# Tuning a minibinder against a DUF4375 protein

The target was a DUF4375 domain-containing protein from Chlorobiaceae, possibly a single domain of it.

Target sequence: MEITHILIDDKNPVHRELSIYRTGEISRIRLSDTGYRTYGTLAISAHNHTALFHFDLIESLNALPFISETGQGLDSWDEAFLDHSQLEKMLGILREAERQIDPEKKEKALLGWHDKPLAAAYWREIDPKEFLGFLEELKTFAGKAMEEKYDLEFIL

Starting binder: RPYRGFGNLEDQIKAFVDRLRRRIRRQPEIREKVERFIEELLSDNNIPLFVEAVFIRGGLSFIDSQ

Computed backbone of the complex, before any changes:
């Protein structure tokens, strides 16, 4: 079977974002609530979103007790919430992931595939230096949330 | 390794539609817009629209901008 390979090259950040919200409430965000408050966001480009999965960081982070509608945390289409008491552990996971990333090794990540109407596979090129820069932003964002005792919401 | 929008895209469309339906329950005022988008996604298993919405535009951000 011939397979068409399609490279999705979207290093333009303007129309590619997923947001992580920092919420100030603790609380008791119920999964059906629509009234919770956000205090800040960190945009995630399409490149960095793919890289979060490509480098196993989502898998590693999902060991933390995320709250989500399906119970699958970050490994789902859910919004997923992390209590501020877990942010020190999150920062540790981020630092460990950084140590394992080779800044000189560009890679291609598989986004998905289908068989019909013609077989195709979709890829994105990953620039590890760009992702490492994002991890610094994420650590800063999470560190501020930890200091101020804000929870995080991941919308991936 | 698998992530959101990864794997067989026909299966991912179904998962994404379930997510959109959950969003309507949380935010009923977007129901009509989202239901139209779901109809378009499910029409002939619309892979090109899914690729644009999820891989290029970031999923829910695409819906909000419509």
């Amino acid at each position: 079977m011939e397979i068409t390979h399609i490279l999705i090259d979207d290093k333009n950040p303007v129309h590619r974002e997923l947001s992580i919200y920092r919420t100030g409430e603790i609380s008791r965000i119920r999964l059906s609530d629509t009234g919770y408050r956000t205090y800040g966001t960190l945009a995630i480009s399409a490149h960095n979103h793919t890289a979060l999965f490509h480098f196993d960081l989502i898998e590693s982070l999902n060991a933390l007790p995320f709250i989500s509608e399906t119970g699958q945390g970050l490994d789902s289409w859910d919004e997923a919430f992390l209590d501020h008491s877990q942010l020190e552990k999150m920062l540790g996971i981020l630092r460990e992931a950084e140590r394992q990333i080779d800044p000189e090794k560009k890679e291609k990540a598989l986004l998905g595939w289908h068989d019909k109407p013609l077989a195709a596979a979709y890829w994105r090129e990953i620039d590890p230096k760009e992702f490492l820069g994002f991890l610094e932003e994420l650590k800063t964002f999470a560190g501020k949330a930890m200091e101020e005792k804000y929870d995080l919401e991941f919308i991936l | 390794r698998p992530y959101r929008g990864f794997g067989n895209l026909e299966d991912q469309i179904k998962a994404f539609v379930d997510r959109l339906r959950r969003r309507i329950r949380r935010q009923p005022e977007i129901r009509e817009k989202v239901e139209r988008f779901i109809e378009e996604l499910l029409s002939d298993n619309n892979i090109p629209l899914f690729v644009e919405a999820v891989f290029i535009r970031g999923g829910l951000s695409f819906i909000d901008s419509q």

Every structure and effect described here was computed, not measured.

## 1. R to K at position 26

In the binder's first helix, R26 formed a salt bridge with target E79. With lysine there, binding was expected to stay level with the starting design, which remained the baseline. K26 kept the bridge and touched target T34, so either positive side chain seemed adequate.

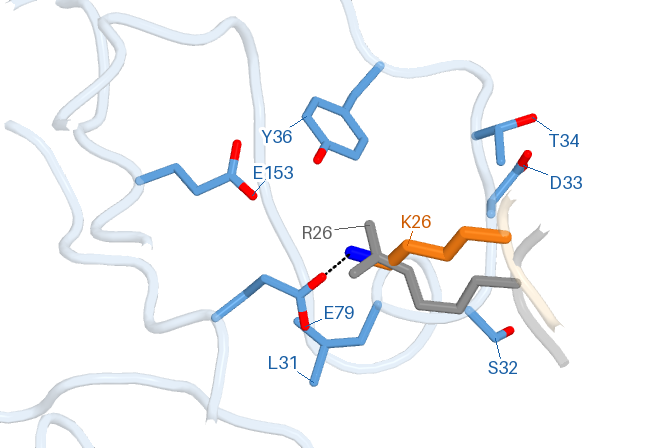
R to K at position 26 near target T34 and E79, with the old side chain gray, the new one orange and target residues blue. These views use one predicted model apiece and draw its polar contacts as dashes; the description keeps to bonds found in a majority of the models.

## 2. N to R at position 8

Binder loop residue N8 rested against target W113. Once the change was made, the predicted interaction strengthened, and this variant became the baseline. R8 kept that contact and added a salt bridge to target D115, the likely source of the gain, although binder R4 and R26 also found new hydrogen bonds.

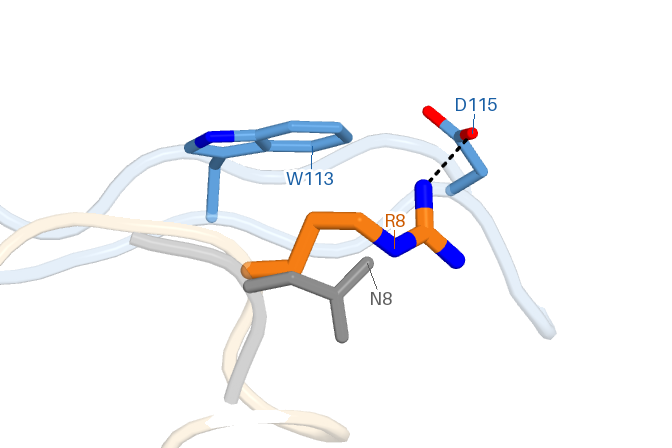
N to R at position 8, with target W113 and D115.

## 3. R to Q at position 4

Binder loop residue R4 hydrogen-bonded to target H49, D75, S76 and L156. The glutamine variant was predicted to perform on par with the baseline and was set aside. Q4 only grazed target S76 and W77, suggesting that those bonds contributed little.

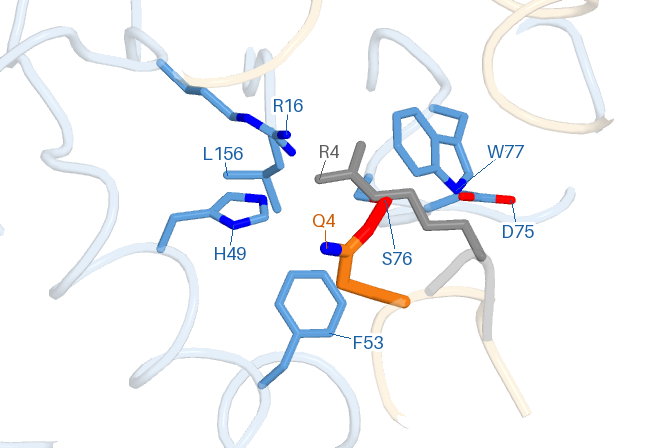
R to Q at position 4, with target H49, D75, S76, W77 and L156.

## 4. R to Y at position 19, I to Y at position 56

Binder R19, in the first helix, contacted target W77 and bridged to E79. Binder I56, in the third helix, touched target D10 and N12. Together the changes made a tighter predicted partner, and both were carried forward. Y19 lay against target W77 and D78, while Y56 and binder F55 reached target I8. Broader aromatic packing may have helped, but neither change was tested alone.

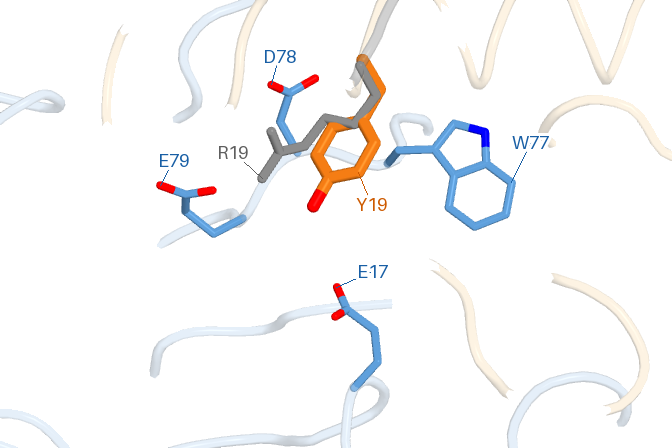
R to Y at position 19, with target W77, D78 and E79.

## 5. L to M at position 9, Q to M at position 12

In the binder's first helix, L9 nestled against target G112, W113, H114 and Y122, and Q12 hydrogen-bonded to the backbone of target L111. With both methionines in place, predicted binding matched the baseline, which stood. M9 reproduced leucine's contacts, including its backbone bond to target W113. M12 lost its hydrogen bond at no evident cost.

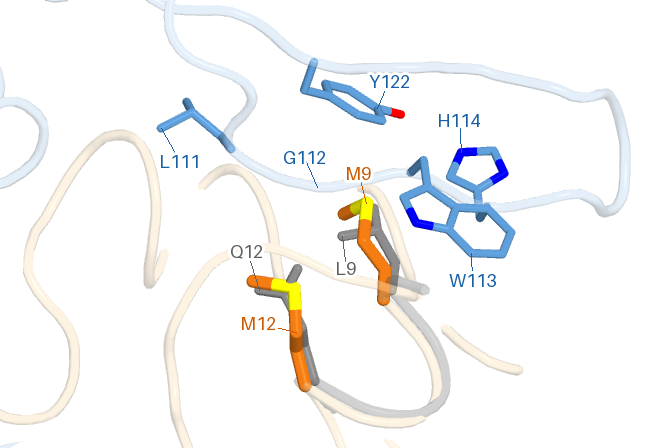
L to M at position 9 and Q to M at position 12, with target L111 through H114 and Y122.

## 6. R to N at position 57

Just past the binder's third helix, R57 leaned on target V14. With asparagine, binding was expected to increase, and the change joined the baseline. The backbone of N57 hydrogen-bonded to target H15, so the shorter side chain perhaps let the loop settle against that strand.

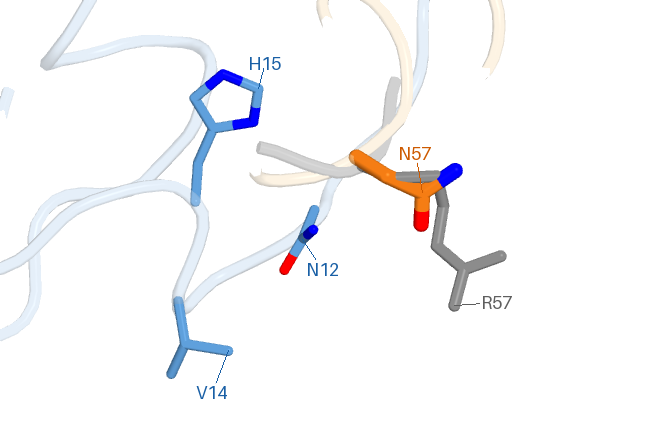
R to N at position 57, with target N12, V14 and H15.

## 7. F to V at position 16

F16, in the binder's first helix, lay against target W77. Valine undermined the predicted interaction and was dropped. V16 still reached the tryptophan but probably covered less of it, and binder N57 lost its bond to target H15.

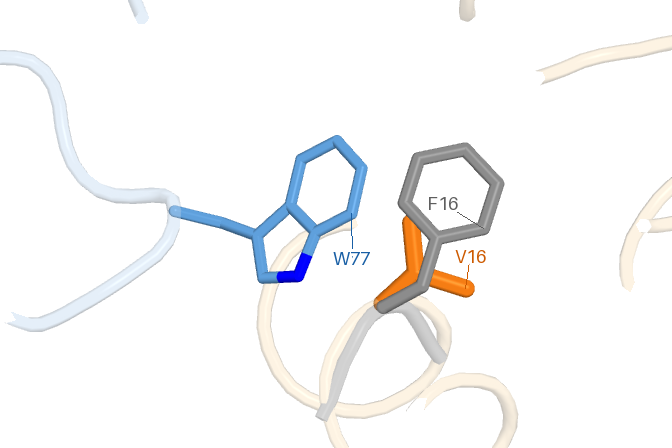
F to V at position 16, with target W77.

## 8. F to A at position 55, Y to Q at position 56

In the binder's third helix, F55 contacted target I8, L111 and Y122, and Y56 contacted target I8 and D10. This variant was predicted to perform far worse than the baseline and was discarded. Q56 retained both neighbours, whereas A55 kept only a backbone bond to target R124. Uncovering that hydrophobic patch was the likelier cause, though the changes were not separated.

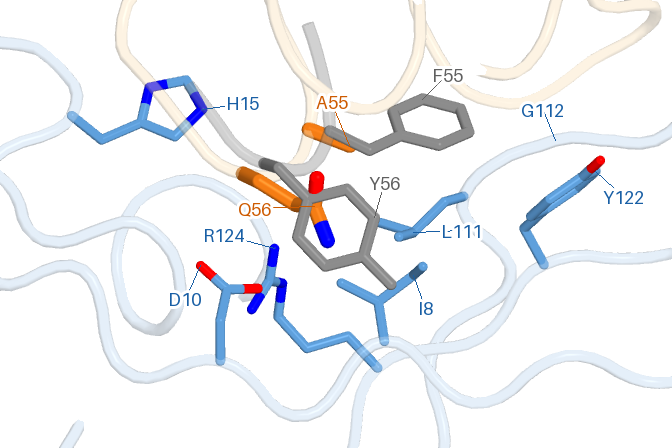
F to A at position 55 and Y to Q at position 56, with target I8, D10, L111, Y122 and R124.

## 9. R to K at position 4, F to Y at position 55

Binder R4 now bridged to target E59, while binder F55 covered target I8, L111 and Y122. The pair left predicted binding unchanged and was not kept. K4 lost the bridge and sat against target F53, near the like charge of target R16. Y55 preserved the ring's contacts and added a hydrogen bond to the target L111 backbone. Either both changes were tolerated or their effects cancelled.

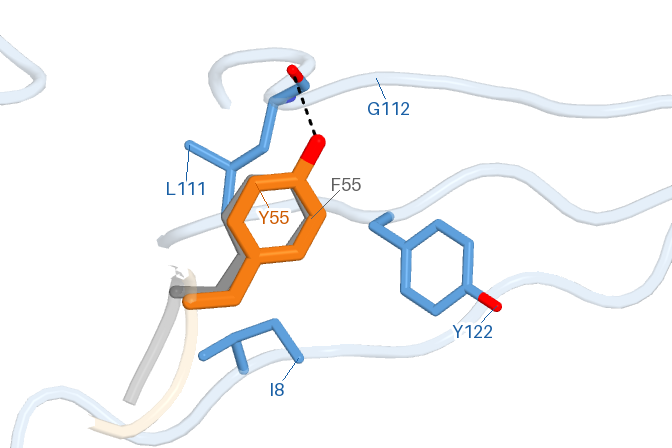
F to Y at position 55, with target I8, L111 and Y122.

## 10. Y to H at position 3

Binder loop residue Y3 touched target F53 and W77. With histidine, the target was predicted to be engaged equally well, so tyrosine stayed. H3 instead met target S76 and hydrogen-bonded to the D75 backbone, suggesting an adaptable end of the chain.

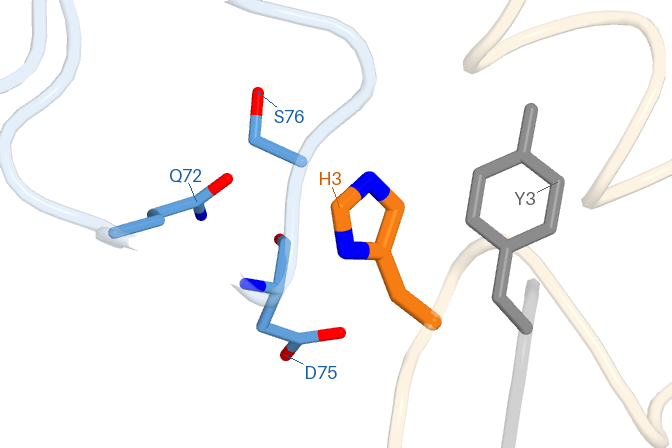
Y to H at position 3 near target D75 and S76, with the old binder laid onto the new pose.

## 11. G to I at position 58

Binder loop residue G58 brushed target N12, H15 and R16. With isoleucine, binding was expected to decrease, and glycine was retained. I58 found no consistent partner, and binder N57 lost its bond to target H15. A branched side chain may have restricted the backbone shape this loop needed.

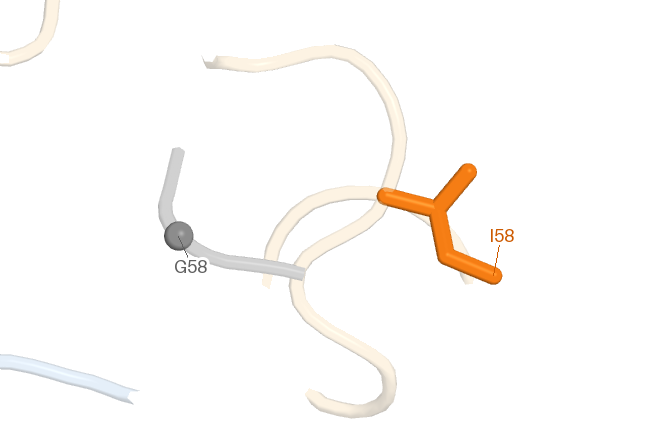
G to I at position 58, with the old binder laid onto the new pose and no target residue close enough to draw.

## 12. Y to R at position 19, G to T at position 59

Binder Y19 rested on target W77 and D78, and binder loop residue G59 skimmed target R16. The two changes greatly weakened the predicted interaction, and neither was kept. R19 still touched target W77 and bonded to the backbones of E17, W77 and L156, while T59 made no lasting contact. Losing the ring, losing glycine's flexibility, or both could have been responsible.

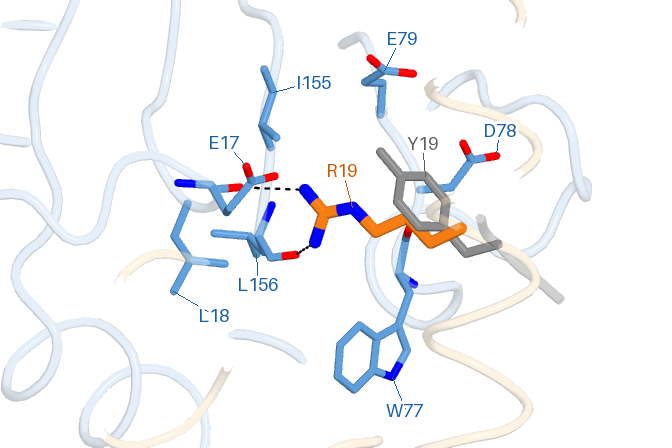
Y to R at position 19, with target E17, W77, D78 and L156.

## 13. V to W at position 54

V54, in the binder's third helix, touched target W77 and made a backbone bond to target H15. The tryptophan variant fell below the baseline in the prediction and was rejected. W54 reached target L18, H49 and W77 but lost the backbone bond, so its bulk may have displaced the helix.

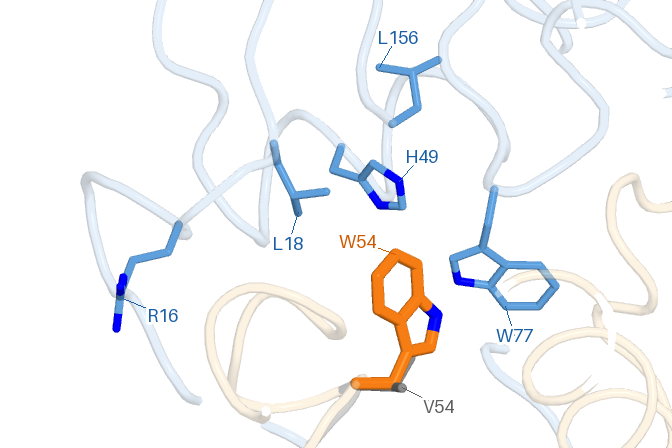
V to W at position 54, with target L18, H49 and W77.

## 14. R to H at position 1

The binder's first residue, R1, made only glancing contact with target D75. Histidine gave a partner of unchanged predicted strength, and the baseline stood. H1 hydrogen-bonded to that aspartate, but a bond at a presumably mobile terminus seemed worth little.

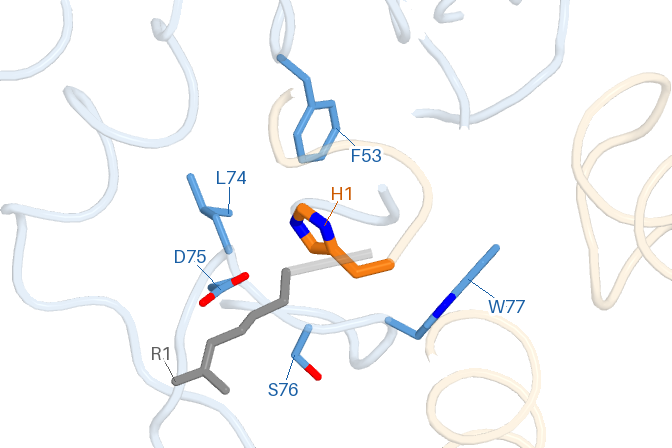
R to H at position 1 near target D75, with the old binder laid onto the new pose.

## 15. G to S at position 59

Binder G59 lay at the edge of the interface, by target R16. With serine in place, the target was predicted to be engaged less well, and glycine stayed. S59 merely brushed target H15, while contacts from binder F6 to target L110 and binder R23 to target E79 disappeared. As with threonine earlier, the loop may have needed glycine's backbone freedom.

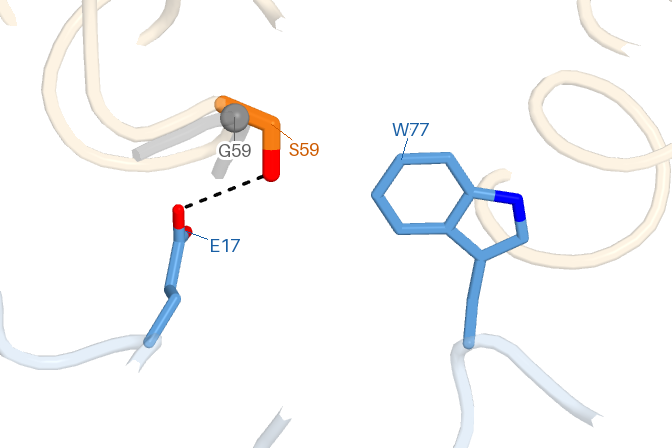
G to S at position 59, with target E17 and W77.

## 16. R to P at position 8, F to V at position 55

Binder R8 contacted target W113 and D115, and binder F55 spanned target I8, L111 and Y122. Binding was expected to decrease for this variant, so it was dropped. P8 lost the salt bridge, and neighbouring binder G7 lost its backbone bond to target W113. V55 reached only I8 of the three. Either change could plausibly have cost binding.

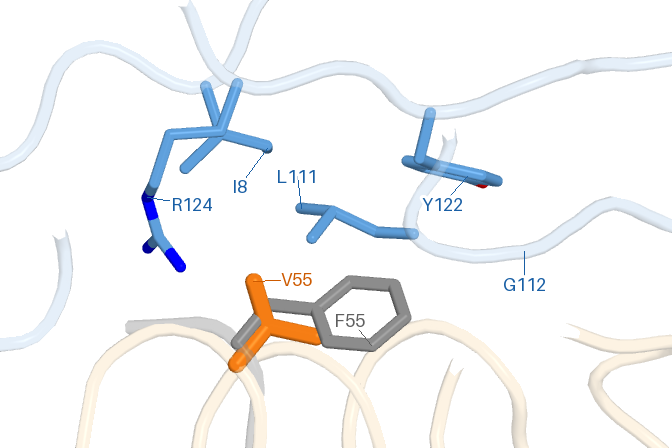
F to V at position 55, with target I8, L111 and Y122.

## 17. R to Y at position 1

Binder R1 hardly met target D75. With tyrosine, the predicted interaction was preserved at the baseline level, and the change was not adopted. Y1 lay against target H49, F53 and W77 and made backbone bonds to L74, S76 and L156. The contacts did not explain why this brought no gain.

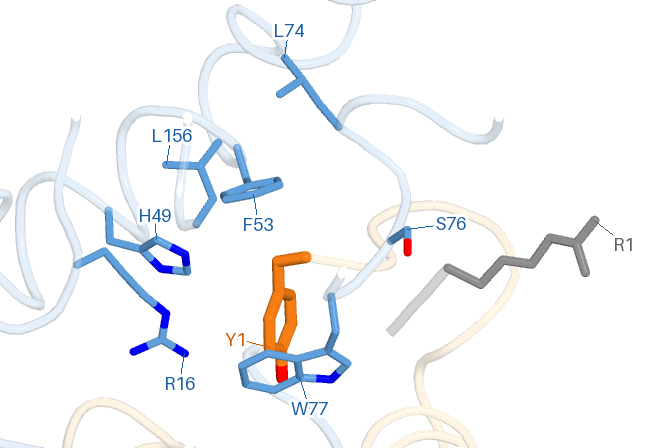
R to Y at position 1 near target H49, F53 and W77, with the old binder laid onto the new pose.

## 18. E to L at position 10

E10, in the binder's first helix, only skirted target W113 and H114. The leucine variant was predicted to match the baseline and was left behind. L10 had no regular partner, suggesting a position largely outside the interface.

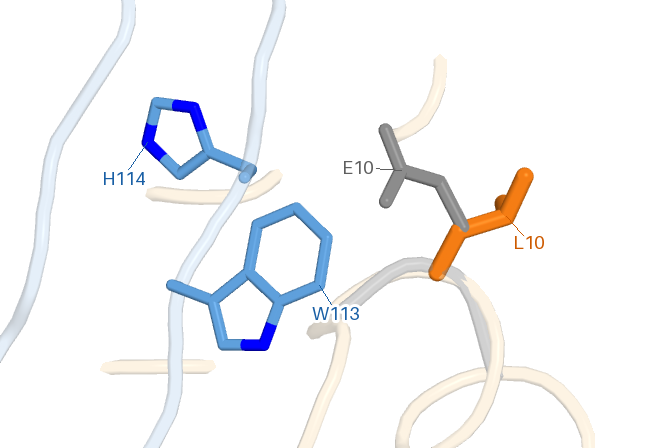
E to L at position 10, with target W113 and H114.

## 19. E to N at position 10, Y to F at position 19

Binder E10 sat on the fringe of target W113 and H114, and binder Y19 lay on target W77 and D78. Predicted binding was unchanged by the pair, so the baseline held. N10 made no consistent contact, while F19 kept both of tyrosine's neighbours, implying that the hydroxyl was dispensable.

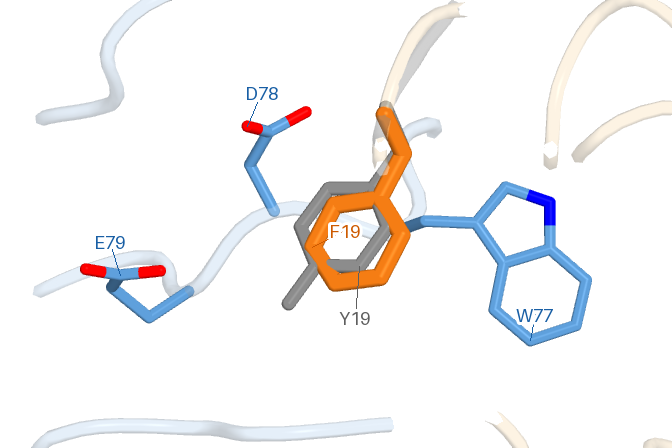
Y to F at position 19, with target W77, D78 and E79.

## What the target wants

The best design came from variant 6 and was predicted to bind far better than the start. It carried N to R at position 8, R to Y at position 19, I to Y at position 56 and R to N at position 57.

Final binder: RPYRGFGRLEDQIKAFVDYLRRRIRRQPEIREKVERFIEELLSDNNIPLFVEAVFYNGGLSFIDSQ

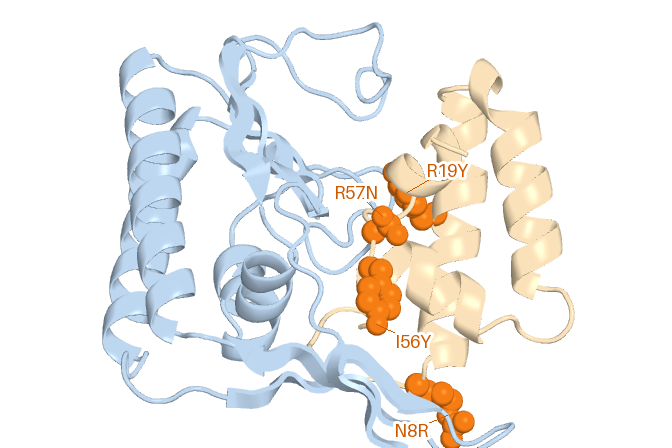
The final complex, with the target pale blue, the binder pale orange and side chains that differ from the start as orange spheres.

The predictions favored aromatic cover for two target surfaces. W77 suited F at binder position 16 and Y or F at 19, with a compact V at 54. The patch of I8, L111 and Y122 suited F or Y at binder position 55, with Y56 alongside.

They also favored backbone pairing of binder positions 7 and 9 with target W113, L or M at 9, and R at 8 to reach target D115. Binder N57 bonded to target H15 and was best followed by glycines at 58 and 59. Binder arginines 22, 23, 25 and 26 complemented target E69, D78 and E79, although only position 26 was varied.

Binder positions 1, 3, 4, 10 and 12 tolerated the changes tried without predicted gain. The predictions argued against small side chains at 16 or 55, bulk at 54 and replacing either loop glycine at 58 or 59. Proline at 8 was also suspect, though it was never tested alone.